Target, a TPR-like protein from Gloeophyllaceae: MSKAETGEAERIERERKTGLAAYKNKDFKAAIRHLEKARKVSPDDISILVALGGAYLHIKDYQKSVDACEKVVRLCEGRPEGNTPAAEALATLSHAYFKLGDAPRALKCYRRSLAKYHGDIFSKLDKSKLPSKS

Starting nanobody (VHH), numbered sequentially along the chain: DVQLQESGGGLVQAGGSLRLSCAASGSISSFPLVGWWRQAPGKEREFVARIIFNEEITLADSVKGRFTISIDSAENTLALQMNRLKPEDTAVYYCFAKDFEEYWGQGTQVTVSS

Predicted starting complex, target first:
Amino acid sequence: MSKAETGEAERIERERKTGLAAYKNKDFKAAIRHLEKARKVSPDDISILVALGGAYLHIKDYQKSVDACEKVVRLCEGRPEGNTPAAEALATLSHAYFKLGDAPRALKCYRRSLAKYHGDIFSKLDKSKLPSKS
Amino acid sequence: DVQLQESGGGLVQAGGSLRLSCAASGSISSFPLVGWWRQAPGKEREFVARIIFNEEITLADSVKGRFTISIDSAENTLALQMNRLKPEDTAVYYCFAKDFEEYWGQGTQVTVSS
Repeated sequence: MSKAETGEAERIERERKTGLAAYKNKDFKAAIRHLEKARKVSPDDISILVALGGAYLHIKDYQKSVDACEKVVRLCEGRPEGNTPAAEALATLSHAYFKLGDAPRALKCYRRSLAKYHGDIFSKLDKSKLPSKS
Repeated sequence: DVQLQESGGGLVQAGGSLRLSCAASGSISSFPLVGWWRQAPGKEREFVARIIFNEEITLADSVKGRFTISIDSAENTLALQMNRLKPEDTAVYYCFAKDFEEYWGQGTQVTVSS
């Protein structure tokens, strides 16, 4: 590899890491900015696409959320190791389709997510958010 | 920021009925998941009922046939109709809504005496 190709690969990996960290910190606009740059070079990276799907959902760009997550589902099809990211993408799709007014498709994606996962994606509760008993 | 407020709790004799309501500061029908959980003294919080995507209703086995969950679009409330109440239904009942974040009400006490 040339020095220029090595430098570009390192820059793209920094964009990927920065974007994923921004997503984890709920800075969704920054996440999109960095992850879209990384996606240009790594268009089939599952982690990038899952994070983009979630980030677009949070900023209410539901169609771009659908586009990213549908690609995750396609890339994971037929692969047992792809079940976890596919289930996450389907959960995001269910939310995005619901916001787009397509409740039947939202429910279908939700049921597909459950089929890849043992347990209800909506049943877990963050105990730290429970109100104190007065 | 979503705020949920329960009402309709109280003391009732076994076999009686209560209707709980949950008012939301935003549109209740805009949440992918809305529901009711309860917590009895000294016990873990438990699922009671939920509506997913305004279409799919799930009830806990312990309340099937006795409780009904619904959204009242005109009042913008989530309701729990509780019939044939038993002493074991005694708990604080919490309204719950989820999109990205989980939102809980403060709870309303339901006490069923024998």

All structures and binding outcomes below were predicted computationally, not measured.

Round 1 paired I52R with D99L, and predicted binding went down. In the binder's CDR2, Ile52 had rested against target Tyr110 and Phe122. Arginine hydrogen-bonded to the tyrosine and formed a salt bridge with target Asp126, but let go of the phenylalanine. In CDR3, Asp99 had grazed target His95, whereas leucine lay against target Lys99. The new contacts did not add up to a gain, and either mutation could have been responsible. The starting design remained the parent.

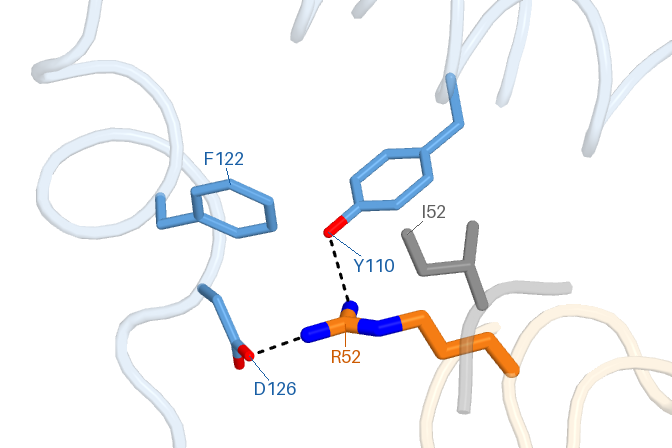
I52R near target Tyr110, Phe122 and Asp126, with the old side chain in gray, the new one in orange and target residues in blue. The close-ups each come from a single predicted structure, whose polar contacts are dashed; a bond that most other predictions lack is treated as absent in the text.

In round 2, the modelled interaction between the target and the S29G variant was essentially unaffected. This CDR1 position only brushed target Phe98 with either residue, suggesting that the serine side chain contributed little. The mutation was not kept.

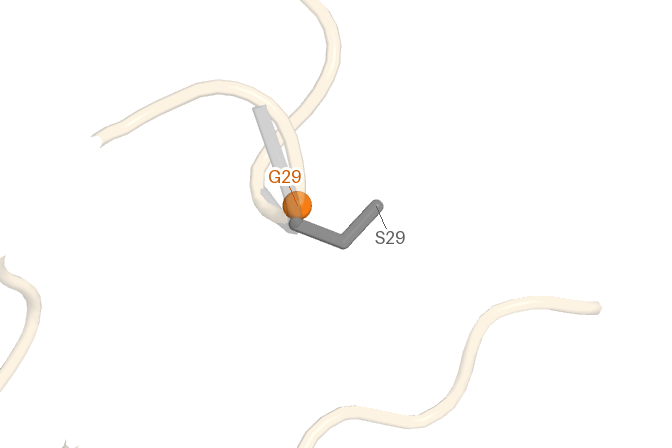
S29G, with no target residue near enough to be drawn.

Round 3 combined S29V and D99Y, and the predicted interface was worse than the parent's. Binder residue 29 stayed at the fringe of target Phe98, while Tyr99 settled against target His95 and Lys99. Both variants lacking the binder's Asp99 had now lost ground, hinting that a small acid suited this basic patch, though neither tested it alone. The parent stood.

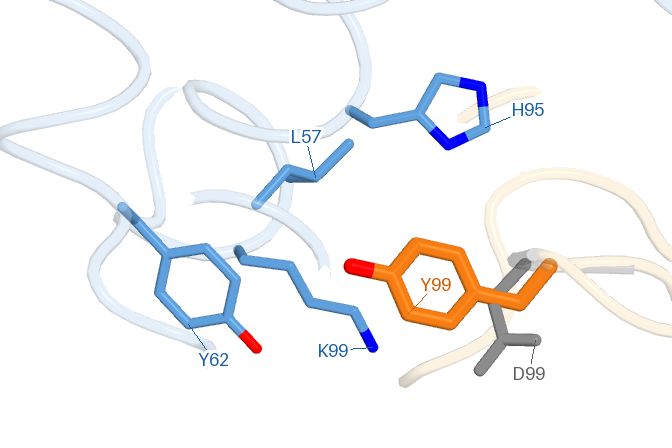
D99Y beside target Leu57, Tyr62, His95 and Lys99.

In round 4, the K98W and E101D changes in CDR3 helped predicted binding. Lys98 had made no lasting contact, but tryptophan reached target His95, Phe122 and Leu125. Binder residue 101 found no stable partner as either acid. Elsewhere, binder Trp37 gained a hydrogen bond to the backbone of target Asp126, binder Asp99 gained one to target His95, and binder Glu55 replaced Glu56 against target Leu107. A broad ring covering a largely nonpolar patch was the likeliest explanation, although the mutations were not separated. Both passed into the new parent.

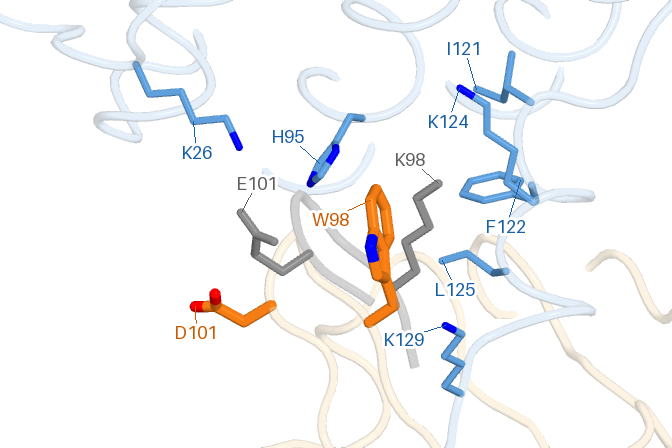
K98W and E101D, with target residues including His95, Phe122 and Leu125.

Round 5 applied F100Y to this parent and yielded a far looser predicted binder, which was dropped. Both rings at this CDR3 position met target Leu57, His58 and His95. Target Leu107 switched back from binder Glu55 to Glu56, and framework Trp104 lost target Lys129. These shifts did not readily explain so large a fall; the added hydroxyl may have been crowded or buried without a partner.

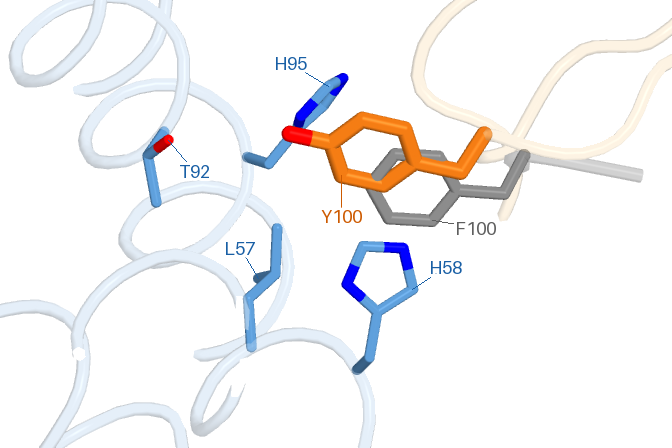
F100Y among target Leu57, His58, Thr92 and His95.

Note on round 6, F53T: predicted binding went down sharply. In CDR2, Phe53 had nestled among target Ser94, Phe98, Ala106, Leu107, Tyr110 and Phe122, a mostly hydrophobic pocket formed by helices. With threonine, the binder could not be placed reliably, presumably because a short, polar side chain could not fill that space. Phe53 stayed.

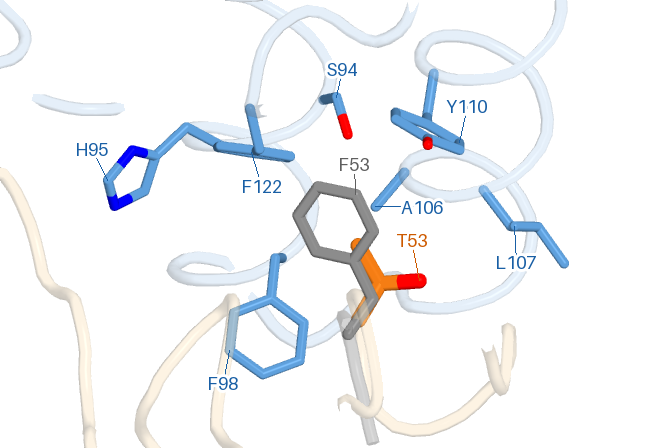
F53T with target residues including Phe98, Leu107, Tyr110 and Phe122.

In round 7, the computed interaction between the target and the F53S variant suffered badly. Again no dependable binding arrangement emerged, so there were no new contacts to read. Serine offers even less nonpolar surface than threonine, and the two results pointed to the binder's Phe53 as an anchor. The parent was retained.

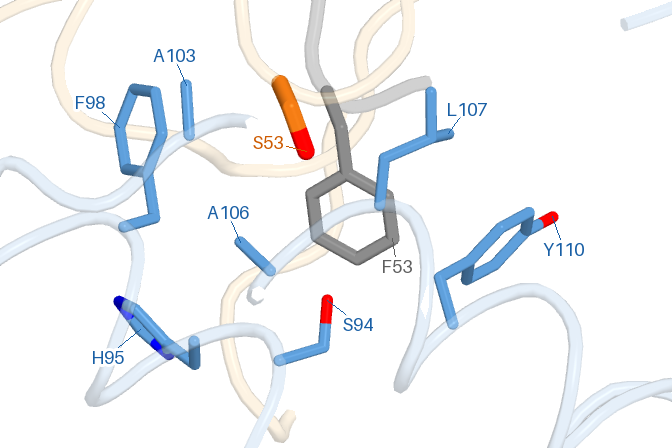
F53S with target residues including Ser94, Phe98, Leu107 and Tyr110.

Round 8 introduced F100L, and the predicted interface was better than the parent's. Leucine kept the ring's partners, target Leu57, His58 and His95, while binder Glu102 gained contact with target Leu125. Read alongside F100Y, this suggested a site that preferred a compact, nonpolar side chain and had no need of an aromatic one. The variant became the parent.

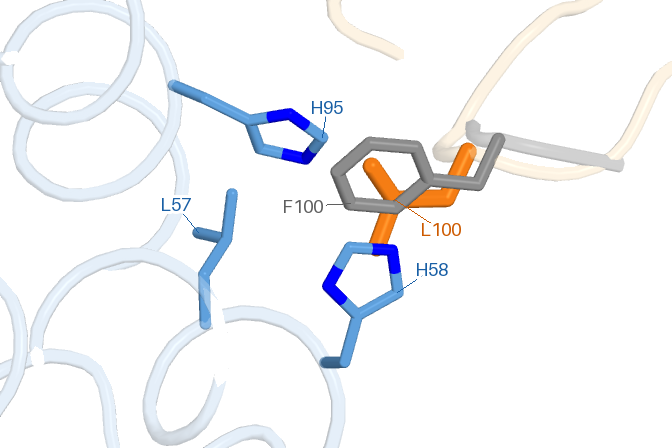
F100L against target Leu57, His58 and His95.

In round 9, the N54M and E56Q changes in CDR2 were about neutral for predicted binding. Methionine leaned on target Phe98 as asparagine had. Gln56 gave up glutamate's salt bridge to target Arg111 and only skimmed that residue and its neighbours Leu107 and Tyr110. Binder Glu102 also lost target Leu125. The salt bridge appeared dispensable, unless methionine had offset its loss. Neither mutation was adopted.

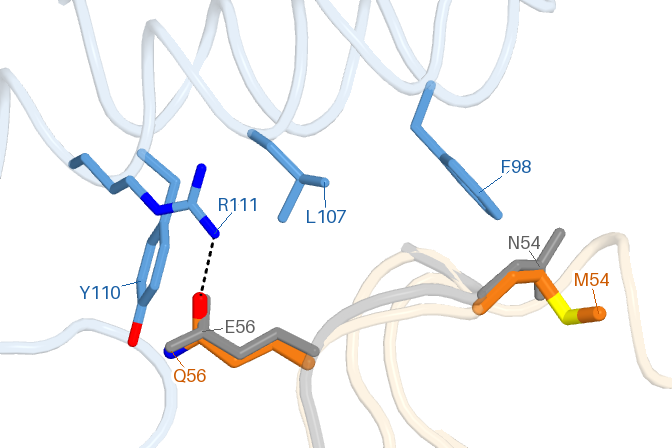
E56Q and N54M near target Phe98, Leu107, Tyr110 and Arg111.

Round 10 applied F31L and F53E, yielding a much looser binder in the prediction. Phe31 in CDR1 had scarcely reached target Phe98, whereas binder Phe53 had filled the hydrophobic pocket. The variant could not be positioned with any certainty and was discarded. Burying a charge is costly, so the glutamate was the main suspect, in line with earlier losses at that position, but F31L could have contributed.

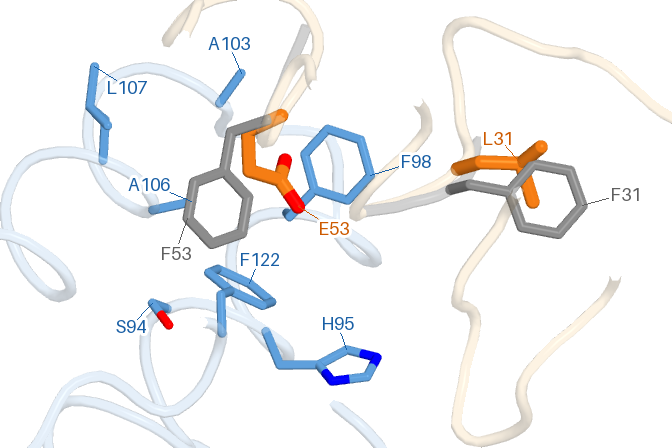
F53E and F31L laid onto the parent's pose, with target residues including Phe98, Leu107 and Phe122.

Note on round 11, L33V with W98L: expected binding went down. In CDR1, residue 33 traded target Phe122 for Leu125. Binder Leu98 held only target Phe122, where tryptophan had also spanned His95 and Leu125. Two smaller side chains probably covered this surface less completely, although their shares of the loss were unknown. The parent was unchanged.

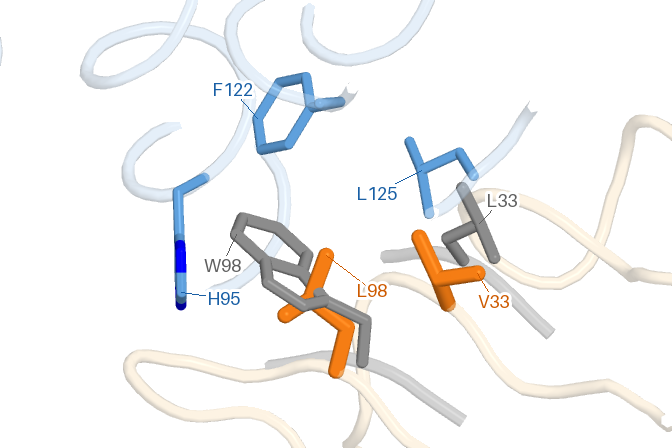
W98L and L33V beside target His95, Phe122 and Leu125.

In round 12, the predicted interaction with the S30T variant was largely unaffected. This CDR1 residue kept its backbone hydrogen bond to target Lys99, and a main-chain bond would plausibly be indifferent to an extra methyl group. Serine was retained.

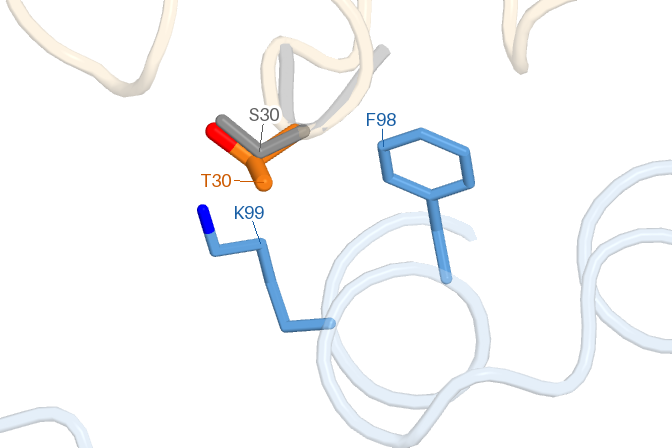
S30T next to target Phe98 and Lys99.

Round 13 brought R50T and I52V into CDR2, and the modelled interface was worse than the parent's. Arg50 had formed salt bridges with target Asp120 and Asp126, while threonine held nothing consistently. Val52 preserved the contacts with target Tyr110 and Phe122, but binder Phe53 lost target Phe122 and binder Trp104 lost target Pro131. The missing charge pairing seemed the likelier cause, and both mutations were set aside.

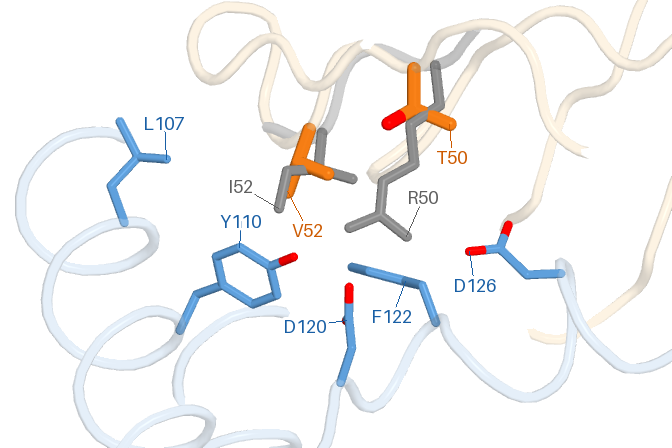
I52V and R50T with target Leu107, Tyr110, Asp120, Phe122 and Asp126.

In round 14, the R50N change alone hurt predicted binding. Short, neutral asparagine engaged neither target aspartate, and the binder shifted position. Its Leu33 and Ile52 came away from target Phe122, and its Phe96 from target Leu125. Arginine's reach and charge thus appeared to hold the nearby hydrophobic contacts in register, and Arg50 stayed in the parent.

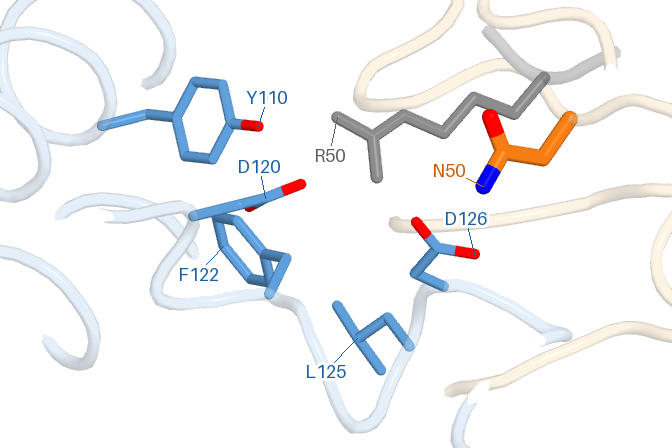
R50N with target Tyr110, Asp120, Phe122, Leu125 and Asp126.

E102R, applied in round 15, yielded a binder predicted to be roughly equivalent to the parent. Arginine at this CDR3 position still touched target Leu125 but lacked glutamate's hydrogen bond to target Ser128. Neither that bond nor the negative charge seemed essential. The mutation was not carried forward.

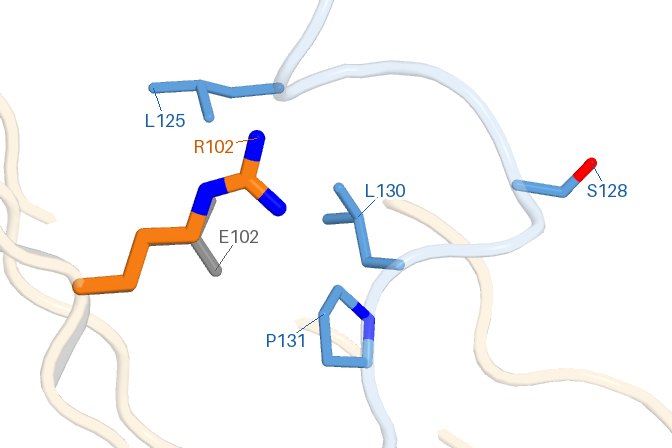
E102R near target Leu125, Ser128, Leu130 and Pro131.

Note on round 16, S29R with E56I: predicted binding went up. Binder Arg29, like serine, only grazed target Phe98. Ile56 exchanged the salt bridge to target Arg111 for packing against target Leu107 and Tyr110. The gain came even though binder Ile52, Phe53 and Phe96 lost target Tyr110, Ala106 and Leu125, respectively. Nonpolar cover at the pocket's rim may have been worth more than the ion pair, though E56I was not tested alone. Both mutations entered the parent.

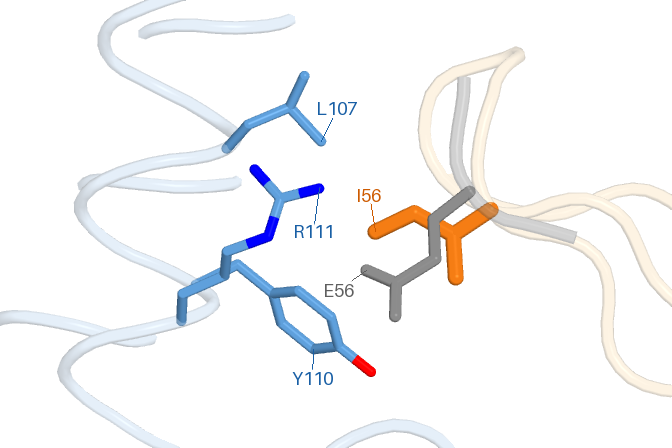
E56I beside target Leu107, Tyr110 and Arg111.

In round 17, the computed interaction with the R29N variant was about the same. Asparagine made the same glancing approach to target Phe98 as arginine. This indifference supported E56I as the likelier source of the previous gain, and the parent kept Arg29.

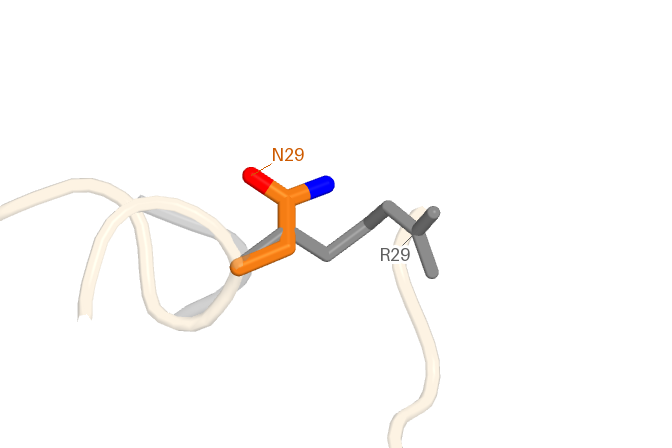
R29N, with no target residue within drawing distance.

The best design was the round 16 variant, carrying S29R, E56I, K98W, F100L and E101D. It was predicted to bind far better than the starting nanobody, with a confidently modelled interface.

Final sequence: DVQLQESGGGLVQAGGSLRLSCAASGSIRSFPLVGWWRQAPGKEREFVARIIFNEIITLADSVKGRFTISIDSAENTLALQMNRLKPEDTAVYYCFAWDLDEYWGQGTQVTVSS

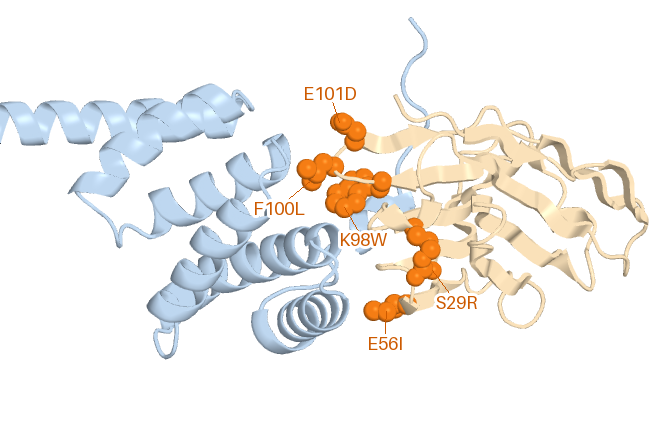
The whole final complex, with the target in pale blue, the binder in pale orange and side chains that differ from the start as orange spheres.

Overall, the predictions favored a binder that covered the target's nonpolar helical surface and paired with the acids beside it. The clearest preferences were Phe53 in the pocket lined by target Phe98, Leu107, Tyr110 and Phe122; a long, positive Arg50 reaching target Asp120 and Asp126; and a compact, hydrophobic Leu100 against target Leu57, His58 and His95. Paired mutations gave less direct support for a broad aromatic at binder position 98, a branched hydrophobe at 56 and aspartate at 99, which ended up hydrogen-bonded to target His95 and salt-bridged to target Lys99. Binder Leu33 and Ile52 helped cover target Phe122, while binder positions 29, 30 and 102 tolerated the single mutations tried.

The predictions argued against small polar or acidic residues at binder position 53, short neutral ones at 50 and tyrosine at 100, and more tentatively against shrinking 33 and 98 together or replacing the acid at 99 with a bulky side chain.